Researcher: The site on Pneumocystis riboflavin kinase mixes an exposed strand edge, aromatic rings, prolines and charged side chains. How does a 71-residue minibinder satisfy backbone hydrogen bonds, greasy surfaces and charges all at once?

The target sequence is: MANMEIELADNLEPDSGPKYPYPIYLKGKVIKGYGRGRSELQLPTANISEEDIPKFLYSKTGIYYGWGRVMKEERNNVYLMVMSVGWNPYYNNKKLSAEVHFIHEFECDFYDEEIRLVIMGFIRPERNYISKELLIEDIQKDIIIAKKSLEREAYSSYKKDKFLIL

The starting binder is: MAVRLVRTIELPEEELTLDVEYEEERDRLGVLARFPAGGEVAGYIFPAPRSASDEELVRRAREAVAEIRRR

The two are predicted to dock like this:
């Protein structure tokens, strides 16, 4: 049976930097979501309006990672993010959604604010979960993978991208 | 569910290509702009109304690309 940690390490984007189709830049607006991220994942979660995200991204549901900023902040506060792209029953059964989990504790909500994202890679396809605990465990593993990937110089340099810092 | 490629807009002197897809469920366009940035081929994605002109799509892409390439 294949070792999952070895397979994930072997499938990380190259050390020289993101490879096609990454990096992918986008802007979105934060909308009220289900509100589960802070209580369940212990991380701030932003739901992005589906109207802001073209279908190109939704053709491959799963977990993406990269850098992000909430534009209401006047400073260069760019955070690691993971983005879960999948079906969301709150918008209706026919809509896909993107949930962005910022690795930062915010003091206040930022609904209706613009965010900017630089997507650096893809971690894994979407999975079905028997329980929320199993979902949380996998998202926590995804965050570890994203941190390891983004700490490499060719990836961390995007944190200073003028699209994000102005 | 599939999107349908409607057209590709090529601006070779700017090294910019826009793939324009029609999103049937949302009755709108999805645009993927491709351009070199920092030694890689970067993408910028954005939605647009079905009625958006090529000139408007290019204008929006140029603005974002200029911001990204400034570094």
């Amino acid at each position: 049976m294949a070792n999952m940690e070895i397979e994930l390490a072997d499938n990380l984007e190259p050390d020289s930097g993101p490879k096609y189709p990454y990096p992918i830049y986008l802007k979105g607006k934060v909308i009220k979501g289900y509100g589960r991220g802070r209580s369940e994942l212990q991380l701030p979660t932003a739901n992005i309006s589906e109207e802001d995200i073209p279908k190109f991204l939704y053709s491959k549901t799963g977990i993406y990672y990269g850098w992000g900023r909430v534009m209401k902040e006047e400073r260069n506060n760019v955070y690691l993010m993971v983005m879960s792209v999948g079906w969301n029953p709150y918008y209706n059964n026919k809509k896909l959604s993107a949930e962005v989990h910022f690795i930062h504790e915010f003091e206040c909500d930022f609904y209706d604010e613009e965010i900017r994202l630089v997507i650096m890679g893809f971690i894994r396809p979407e999975r079905n979960y028997i329980s929320k605990e199993l979902l949380i465990e996998d998202i926590q593993k995804d965050i570890i993978i994203a941190k390891k990937s983004l700490e490499r110089e060719a990836y961390s340099s995007y944190k200073k991208d003028k699209f994000l810092i102005l | 569910m599939a999107v349908r490629l409607v057209r590709t807009i090529e601006l070779p002197e700017e090294e910019l290509t826009l793939d324009v897809e029609y999103e049937e469920e949302r009755d709108r366009l999805g645009v993927l702009a491709r351009f070199p940035a920092g030694g890689e081929v970067a993408g910028y994605i954005f939605p647009a109304p079905r009625s958006a002109s090529d000139e408007e799509l290019v204008r929006r892409a140029r603005e974002a690309v200029a911001e990204i390439r400034r570094r």

Modeller: The structures and outcomes here are all model predictions, and experiments might disagree. Initially, the binder's fourth strand pairs through Gly43 and Ile45 with the backbone of target Pro23 and Tyr25. Its second and third strands reach the target stretch from Glu50 to Tyr58, and its helix lies against target Tyr25 and Phe163.

Researcher: Is the first round, Gly43 to Asn with Ile45 to Val in the binder, bad news for binding?

Modeller: Yes, predicted binding suffers badly. On the fourth strand, Asn43 adds a hydrogen bond to the backbone of target Pro21, and Val45 still meets target Ile24, Leu26 and Pro54, plus Phe56. These contacts don't explain the drop, though valine may fill that hydrophobic patch less fully. Both mutations are discarded.

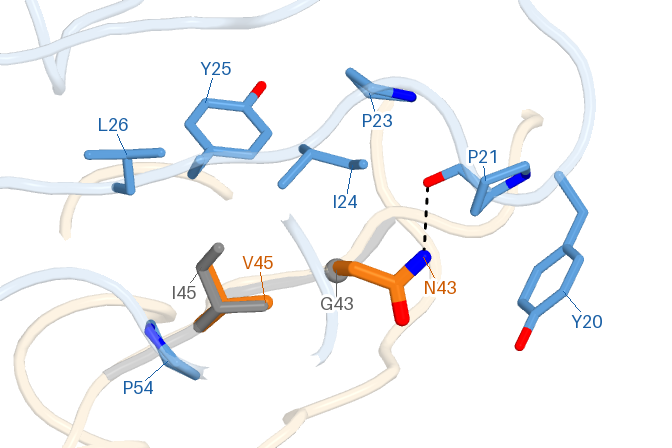
Gly43 to Asn and Ile45 to Val by target Pro21, Ile24 and Leu26, with old side chains gray, new ones orange and target residues blue. Each close-up shows one of several predicted models, with close polar atoms joined by dashes; the text follows the consensus of the predictions, so the two can differ.

Researcher: Might Gly43 to Asn with Pro47 to Val be expected to bind more poorly?

Modeller: No, it should bind better, and it becomes the working design. Asn43 again bonds to target Pro21. Further along the strand, Val47 adds target Ile53 to the proline's contacts with Asp52 and Pro54. Neither mutation is isolated, but since both rounds share Asn43, Val45 looks the likelier cause of the earlier loss.

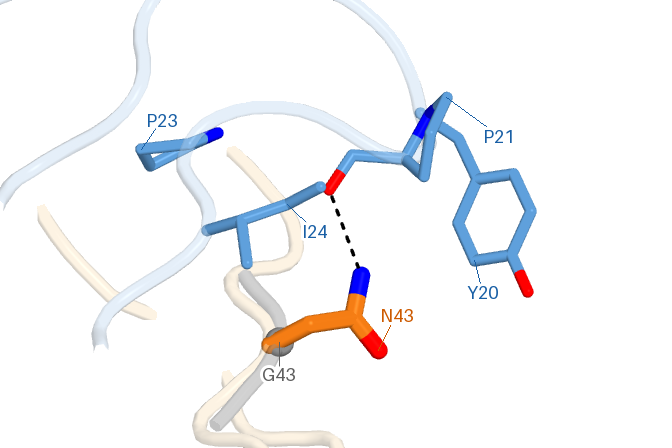
Gly43 to Asn beside target Tyr20, Pro21, Pro23 and Ile24.

Researcher: Compared with the working design, does Ala37 to Val improve binding?

Modeller: Yes, predicted binding improves, and Val37 is carried forward. This third-strand position only grazes target Tyr158 as alanine and has no steady contact as valine, while binder Phe35 gains contact with target Tyr25. Valine suits strands, so it may steady the binder's sheet indirectly.

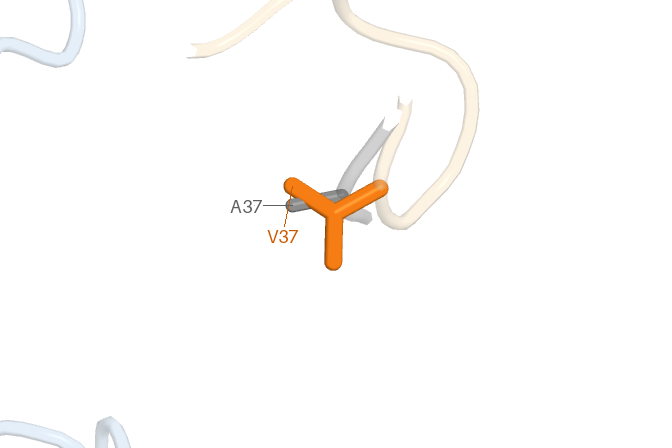
Ala37 to Val, with no target residue near enough to draw.

Researcher: Does Asn43 to Gly with Phe46 to Asn favour or disfavour binding?

Modeller: The pair strongly disfavours predicted binding and is dropped. No reliable binding arrangement emerges. Glycine cannot make the side-chain bond to target Pro21, yet the starting binder docks with it. That casts suspicion on losing Phe46, which only brushes target Pro54 but may support the binder's fold.

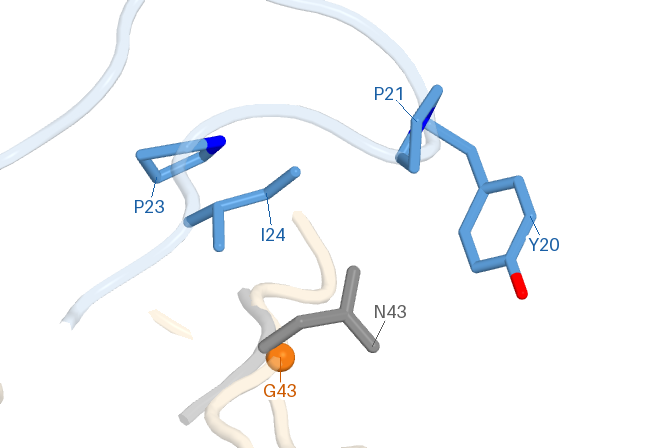
Asn43 to Gly near target Pro21 and Pro23, with the variant laid onto the earlier design's pose.

Researcher: After Glu21 to Asp, does the binder attach better?

Modeller: No, it is predicted to attach about as before, so Glu21 stays. Either acid at this second-strand position just skims target Phe56, so shortening it probably has little to disturb.

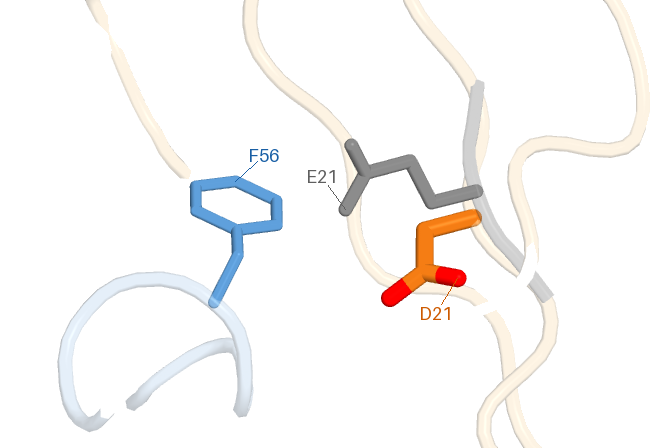
Glu21 to Asp beside target Phe56.

Researcher: Is Phe35 to Tyr with Tyr44 to Leu bad news?

Modeller: Yes, modelled binding suffers greatly, and neither is kept. Both original rings rest on target Tyr25, and Tyr44 also meets target Lys27 and Phe163. The variant has no dependable docking position. Leucine may be a poor substitute for a flat ring in this cluster, or the new hydroxyl at 35 may not fit.

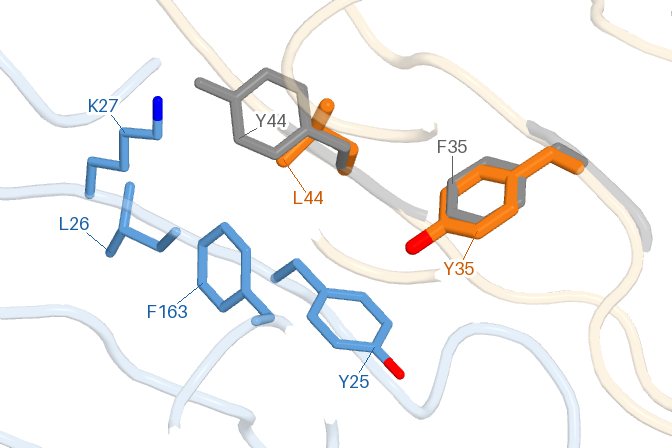
Phe35 to Tyr and Tyr44 to Leu near target Tyr25, Lys27 and Phe163, with the variant laid onto the earlier design's pose.

Researcher: Might Glu23 to Gln bind more poorly?

Modeller: Yes, much poorer binding is expected, so Glu23 stays. From the second strand, the glutamate lies against target Pro54 and Lys55 and hydrogen-bonds to the Lys55 backbone. Glutamine keeps only the Lys55 packing, and binder Arg26 loses its salt bridge to target Glu50. The side chains are nearly the same size, which suggests that the carboxylate, a stronger hydrogen-bond acceptor, is what matters.

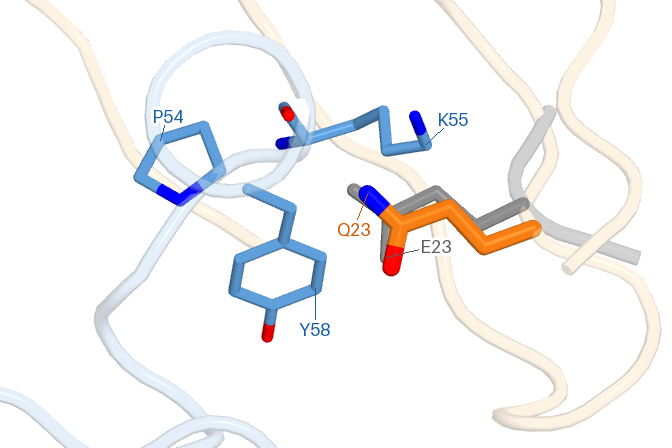
Glu23 to Gln beside target Pro54, Lys55 and Tyr58.

Researcher: Do Val41 to Leu and Ala42 to Arg improve on the working design?

Modeller: No, predicted binding is on a par, and they are set aside. On the fourth strand, Leu41 settles against target Tyr20, which valine hardly reaches. Arg42 keeps alanine's contacts with target Pro23 and Tyr25, hydrogen-bonds to Tyr25 and Tyr158, and forms a salt bridge with Asp161. The cost of desolvating and ordering a long charged side chain may cancel those gains.

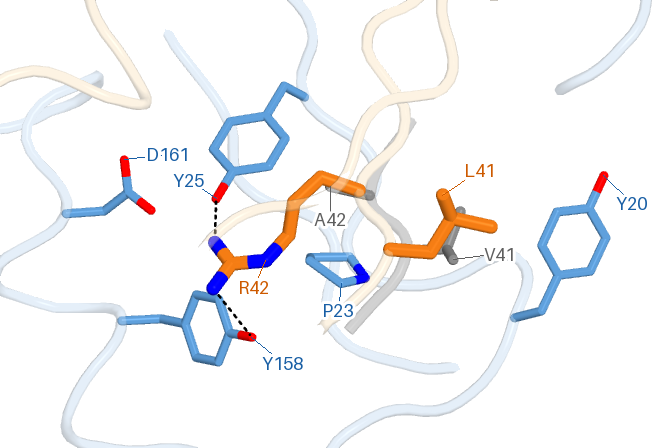
Val41 to Leu and Ala42 to Arg among target Tyr20, Tyr25, Tyr158 and Asp161.

Researcher: Does Tyr44 to Phe favour or disfavour binding?

Modeller: Neither, in the predictions, so Tyr44 remains. Phenylalanine meets the same target residues, Tyr25, Lys27 and Phe163. The ring apparently does the work, and the hydroxyl is dispensable.

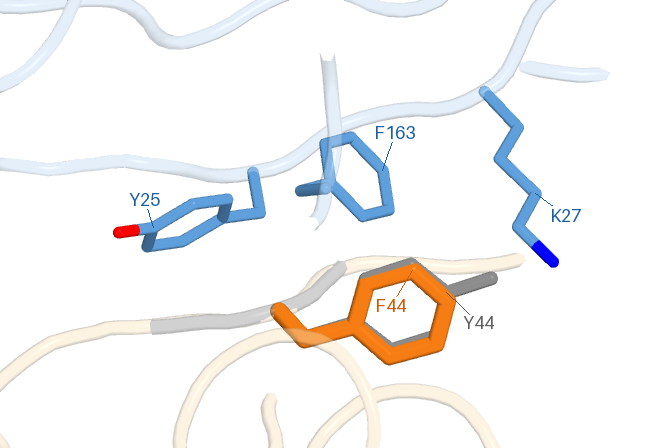
Tyr44 to Phe against target Tyr25, Lys27 and Phe163.

Researcher: After Asn43 to Pro and Ile45 to Glu, does the binder attach better?

Modeller: No, it is predicted to attach far less well, and both are rejected. The binder docks differently, losing the strand pairing at both positions. Pro43 has no steady partner, and Glu45 makes a backbone hydrogen bond to target Asn128. Proline lacks a backbone NH, and glutamate would bury a charge against target Ile24, Leu26 and Phe56, so either could be responsible.

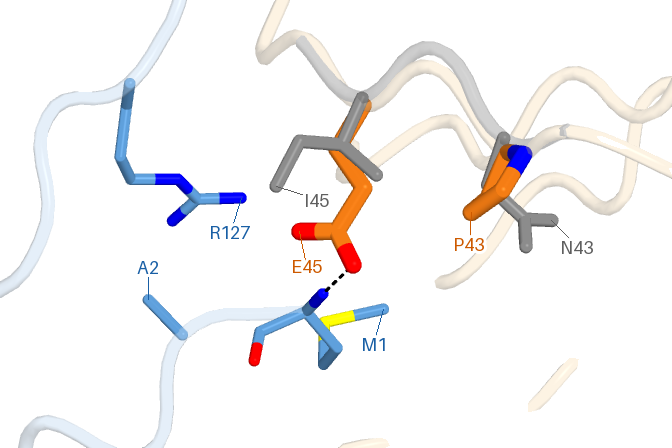
Asn43 to Pro and Ile45 to Glu near target Met1, Ala2 and Arg127, with the old binder laid onto the new pose.

Researcher: Is Glu23 to Met with Arg71 to Lys bad news?

Modeller: Yes, computed binding suffers, so neither goes forward. Met23 still covers target Pro54 and Lys55 but loses the backbone hydrogen bond, and binder Arg28 lets go of the backbone of target Glu50 and Ile53. At the binder's tail, Lys71 leans on target Lys162, which arginine only brushes. Given the glutamine result, the missing carboxylate is the likelier cause.

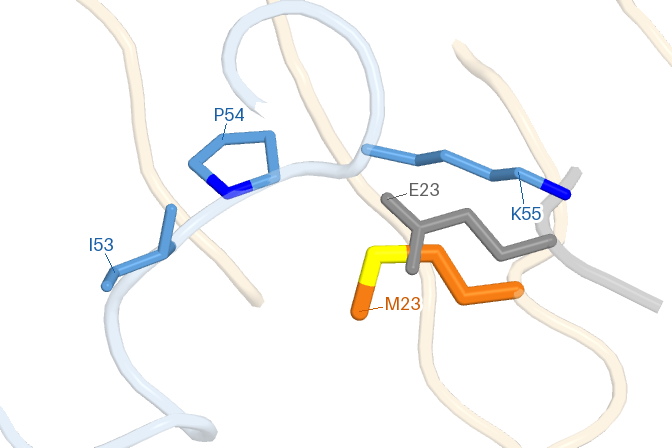
Glu23 to Met beside target Ile53, Pro54 and Lys55.

Researcher: Might Asn43 to Pro with Val47 to Pro bind more poorly?

Modeller: No, similar binding is expected, and the working design stands. Pro43 gives up hydrogen bonds to target Pro21 and Pro23, but keeps the one to Tyr25 and nestles against Tyr20, Pro21 and Ile24. Pro47 touches only target Asp52, where valine spans Glu51 to Pro54. Nonpolar packing at 43 may offset these losses. Since proline can be tolerated there, Glu45 probably drove the earlier change in docking.

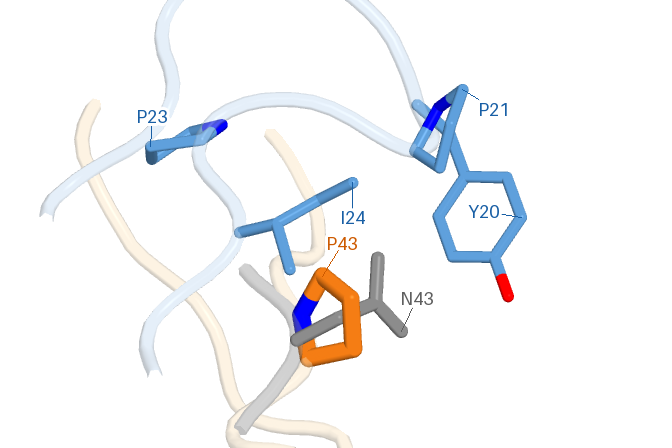
Asn43 to Pro beside target Tyr20, Pro21, Pro23 and Ile24.

Researcher: Do Glu21 to Leu and Glu23 to Ile improve binding?

Modeller: No, predicted binding declines sharply, and both are dropped. No credible complex emerges. Leucine might seem to suit target Phe56, but isoleucine's side chain cannot replace the bond from Glu23 to the target Lys55 backbone. That fits the other losses at 23, although Leu21 may contribute.

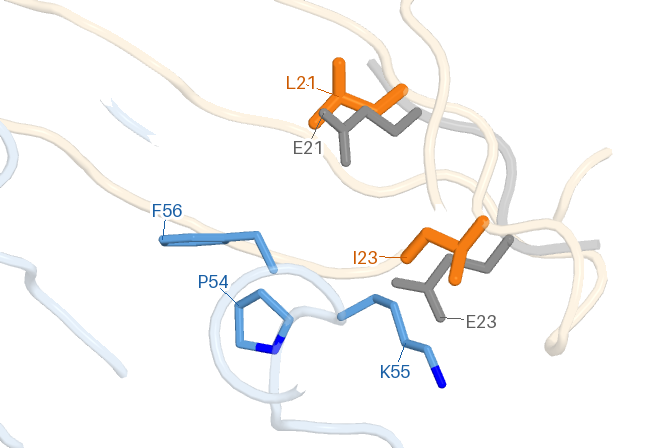
Glu21 to Leu and Glu23 to Ile near target Pro54, Lys55 and Phe56.

Researcher: Does Glu40 to Lys with Asn43 to Ile favour or disfavour binding?

Modeller: It favours binding in the model, and both join the working design. On the fourth strand, position 40 trades a salt bridge with target Lys19 for packing against Gly17 and Pro18. Ile43 loses the hydrogen bond to target Pro21 but rests against that proline and Tyr20, with the strand pairing intact. A branched, strand-friendly hydrophobe plausibly suits those rings, though the credit cannot be divided between the mutations.

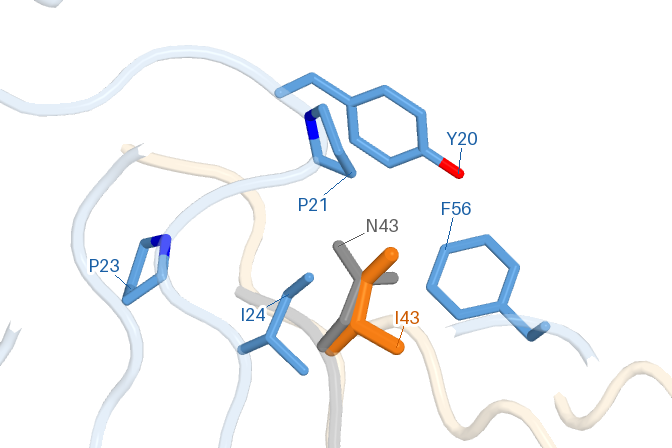
Asn43 to Ile among target Tyr20, Pro21, Pro23, Ile24 and Phe56.

Researcher: After Glu23 to Asp and Phe46 to His, does the binder attach better?

Modeller: No, far weaker attachment is predicted, and neither is retained. The variant finds no convincing placement. Aspartate keeps the charge but may fall short of the target Lys55 backbone, while histidine makes position 46, near target Pro54, more polar. Both positions figure in earlier losses, so either could be the cause.

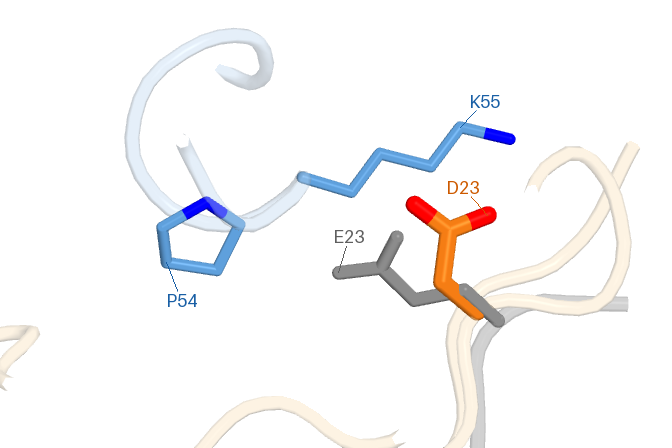
Glu23 to Asp near target Pro54 and Lys55, with the variant laid onto the earlier design's pose.

Researcher: Is Glu25 to Gly with Arg71 to Pro bad news?

Modeller: No, the predicted news is neutral, and the working design is unchanged. Gly25, in a binder loop, gives up a salt bridge to target Lys55, while binder Met1 gains a backbone hydrogen bond to that lysine. Position 71 just grazes target Lys162 either way. The salt bridge seems replaceable, perhaps because water competes for it.

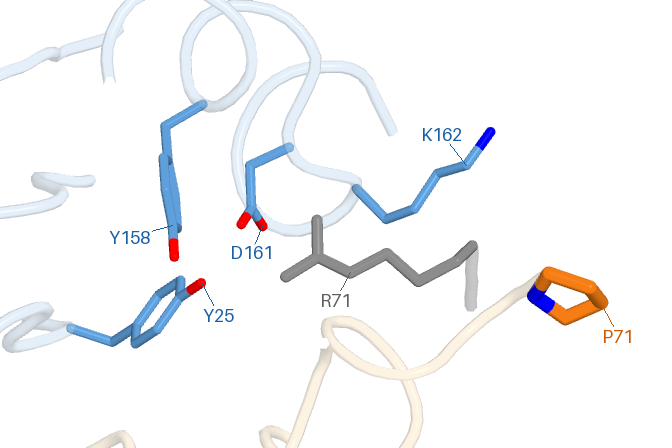
Arg71 to Pro near target Tyr25, Tyr158, Asp161 and Lys162.

Researcher: Might Met1 to Leu with Lys40 to Tyr bind more poorly?

Modeller: Yes, poorer binding is expected, so both are left behind. At the binder's tip, Leu1 adds target Ser59 and Trp87 to methionine's contacts with Lys55 and Tyr58. Tyr40 keeps target Gly17 and Pro18, reaches Tyr158 and hydrogen-bonds to the Ser16 backbone. The interface grows, so the contacts leave this decline unexplained.

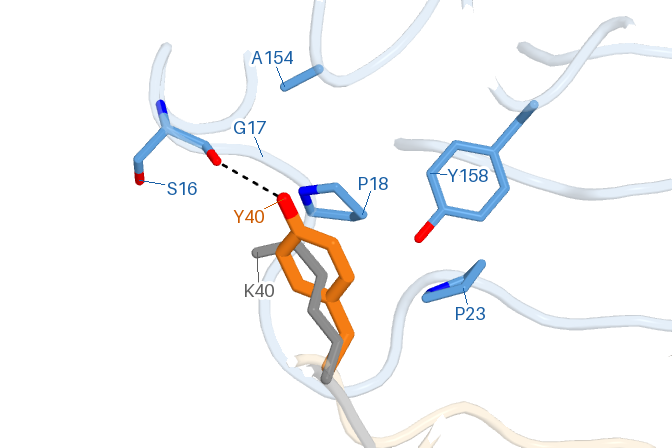
Lys40 to Tyr among target Ser16, Gly17, Pro18 and Tyr158.

Researcher: Does Met1 to Gln improve on the working design?

Modeller: No, computed binding is on a par, and Met1 stays. Glutamine loses target Tyr58 and hardly touches Lys55, so methionine's packing at this chain end probably contributes little.

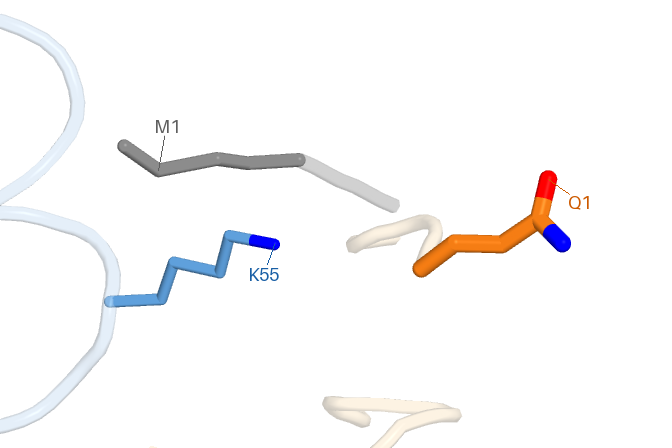
Met1 to Gln near target Lys55, with the old binder laid onto the new pose.

Researcher: Does Val47 to Ile with Glu67 to Leu favour or disfavour binding?

Modeller: It is predicted to do neither, and isn't adopted. Ile47 covers the same target stretch as valine, Glu51 to Pro54. On the binder's helix, Leu67 exchanges a salt bridge with target Arg116 for packing against Lys162, Phe163 and Leu166, possibly an even trade.

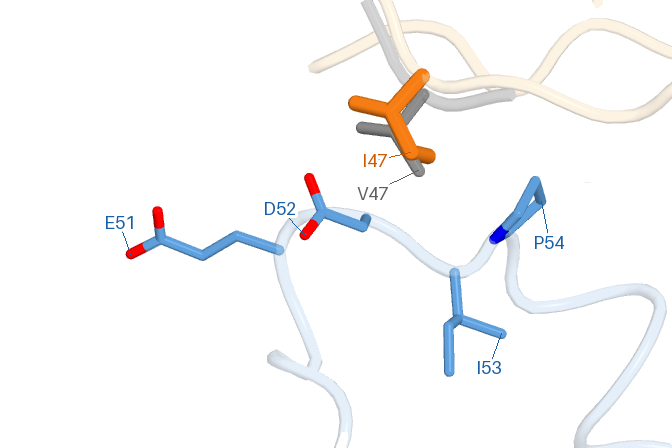
Val47 to Ile against target Glu51, Asp52, Ile53 and Pro54.

Researcher: Which design comes out best overall?

Modeller: The one carrying Ala37 to Val, Glu40 to Lys, Gly43 to Ile and Pro47 to Val. It is predicted to bind far better than the starting binder, with a confidently modelled interface.

Its sequence is: MAVRLVRTIELPEEELTLDVEYEEERDRLGVLARFPVGGKVAIYIFVAPRSASDEELVRRAREAVAEIRRR

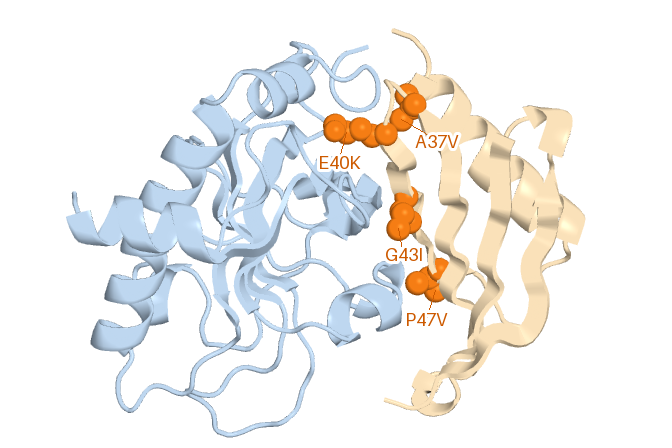
The whole final complex, with the target pale blue, the binder pale orange and side chains that differ from the start as orange spheres.

Researcher: What does this target want from a binder?

Modeller: The predictions favour a strand that pairs with the backbone of target Pro23 and Tyr25 and carries mostly nonpolar side chains. In the binder, that means isoleucine at 43 against target Tyr20 and Pro21, an aromatic ring at 44 against target Tyr25 and Phe163, and isoleucine at 45 in the patch of target Ile24, Leu26, Pro54 and Phe56. Valine or isoleucine suits 47. They also favour Glu23, apparently for a carboxylate that reaches the target Lys55 backbone, with binder Arg26 and Arg28 engaging target Glu50 nearby. Val37 helps without steady contact, and Lys40 belongs to the best design, though its own share is unknown.

The predictions argue against replacing Glu23 and, less directly, against shrinking or charging Ile45, removing the ring at 44, or making Phe46 polar, since those mutations come only in pairs. Extra contacts at the edges, such as those from binder positions 1, 42 and 67, bring no predicted gain in the combinations tried.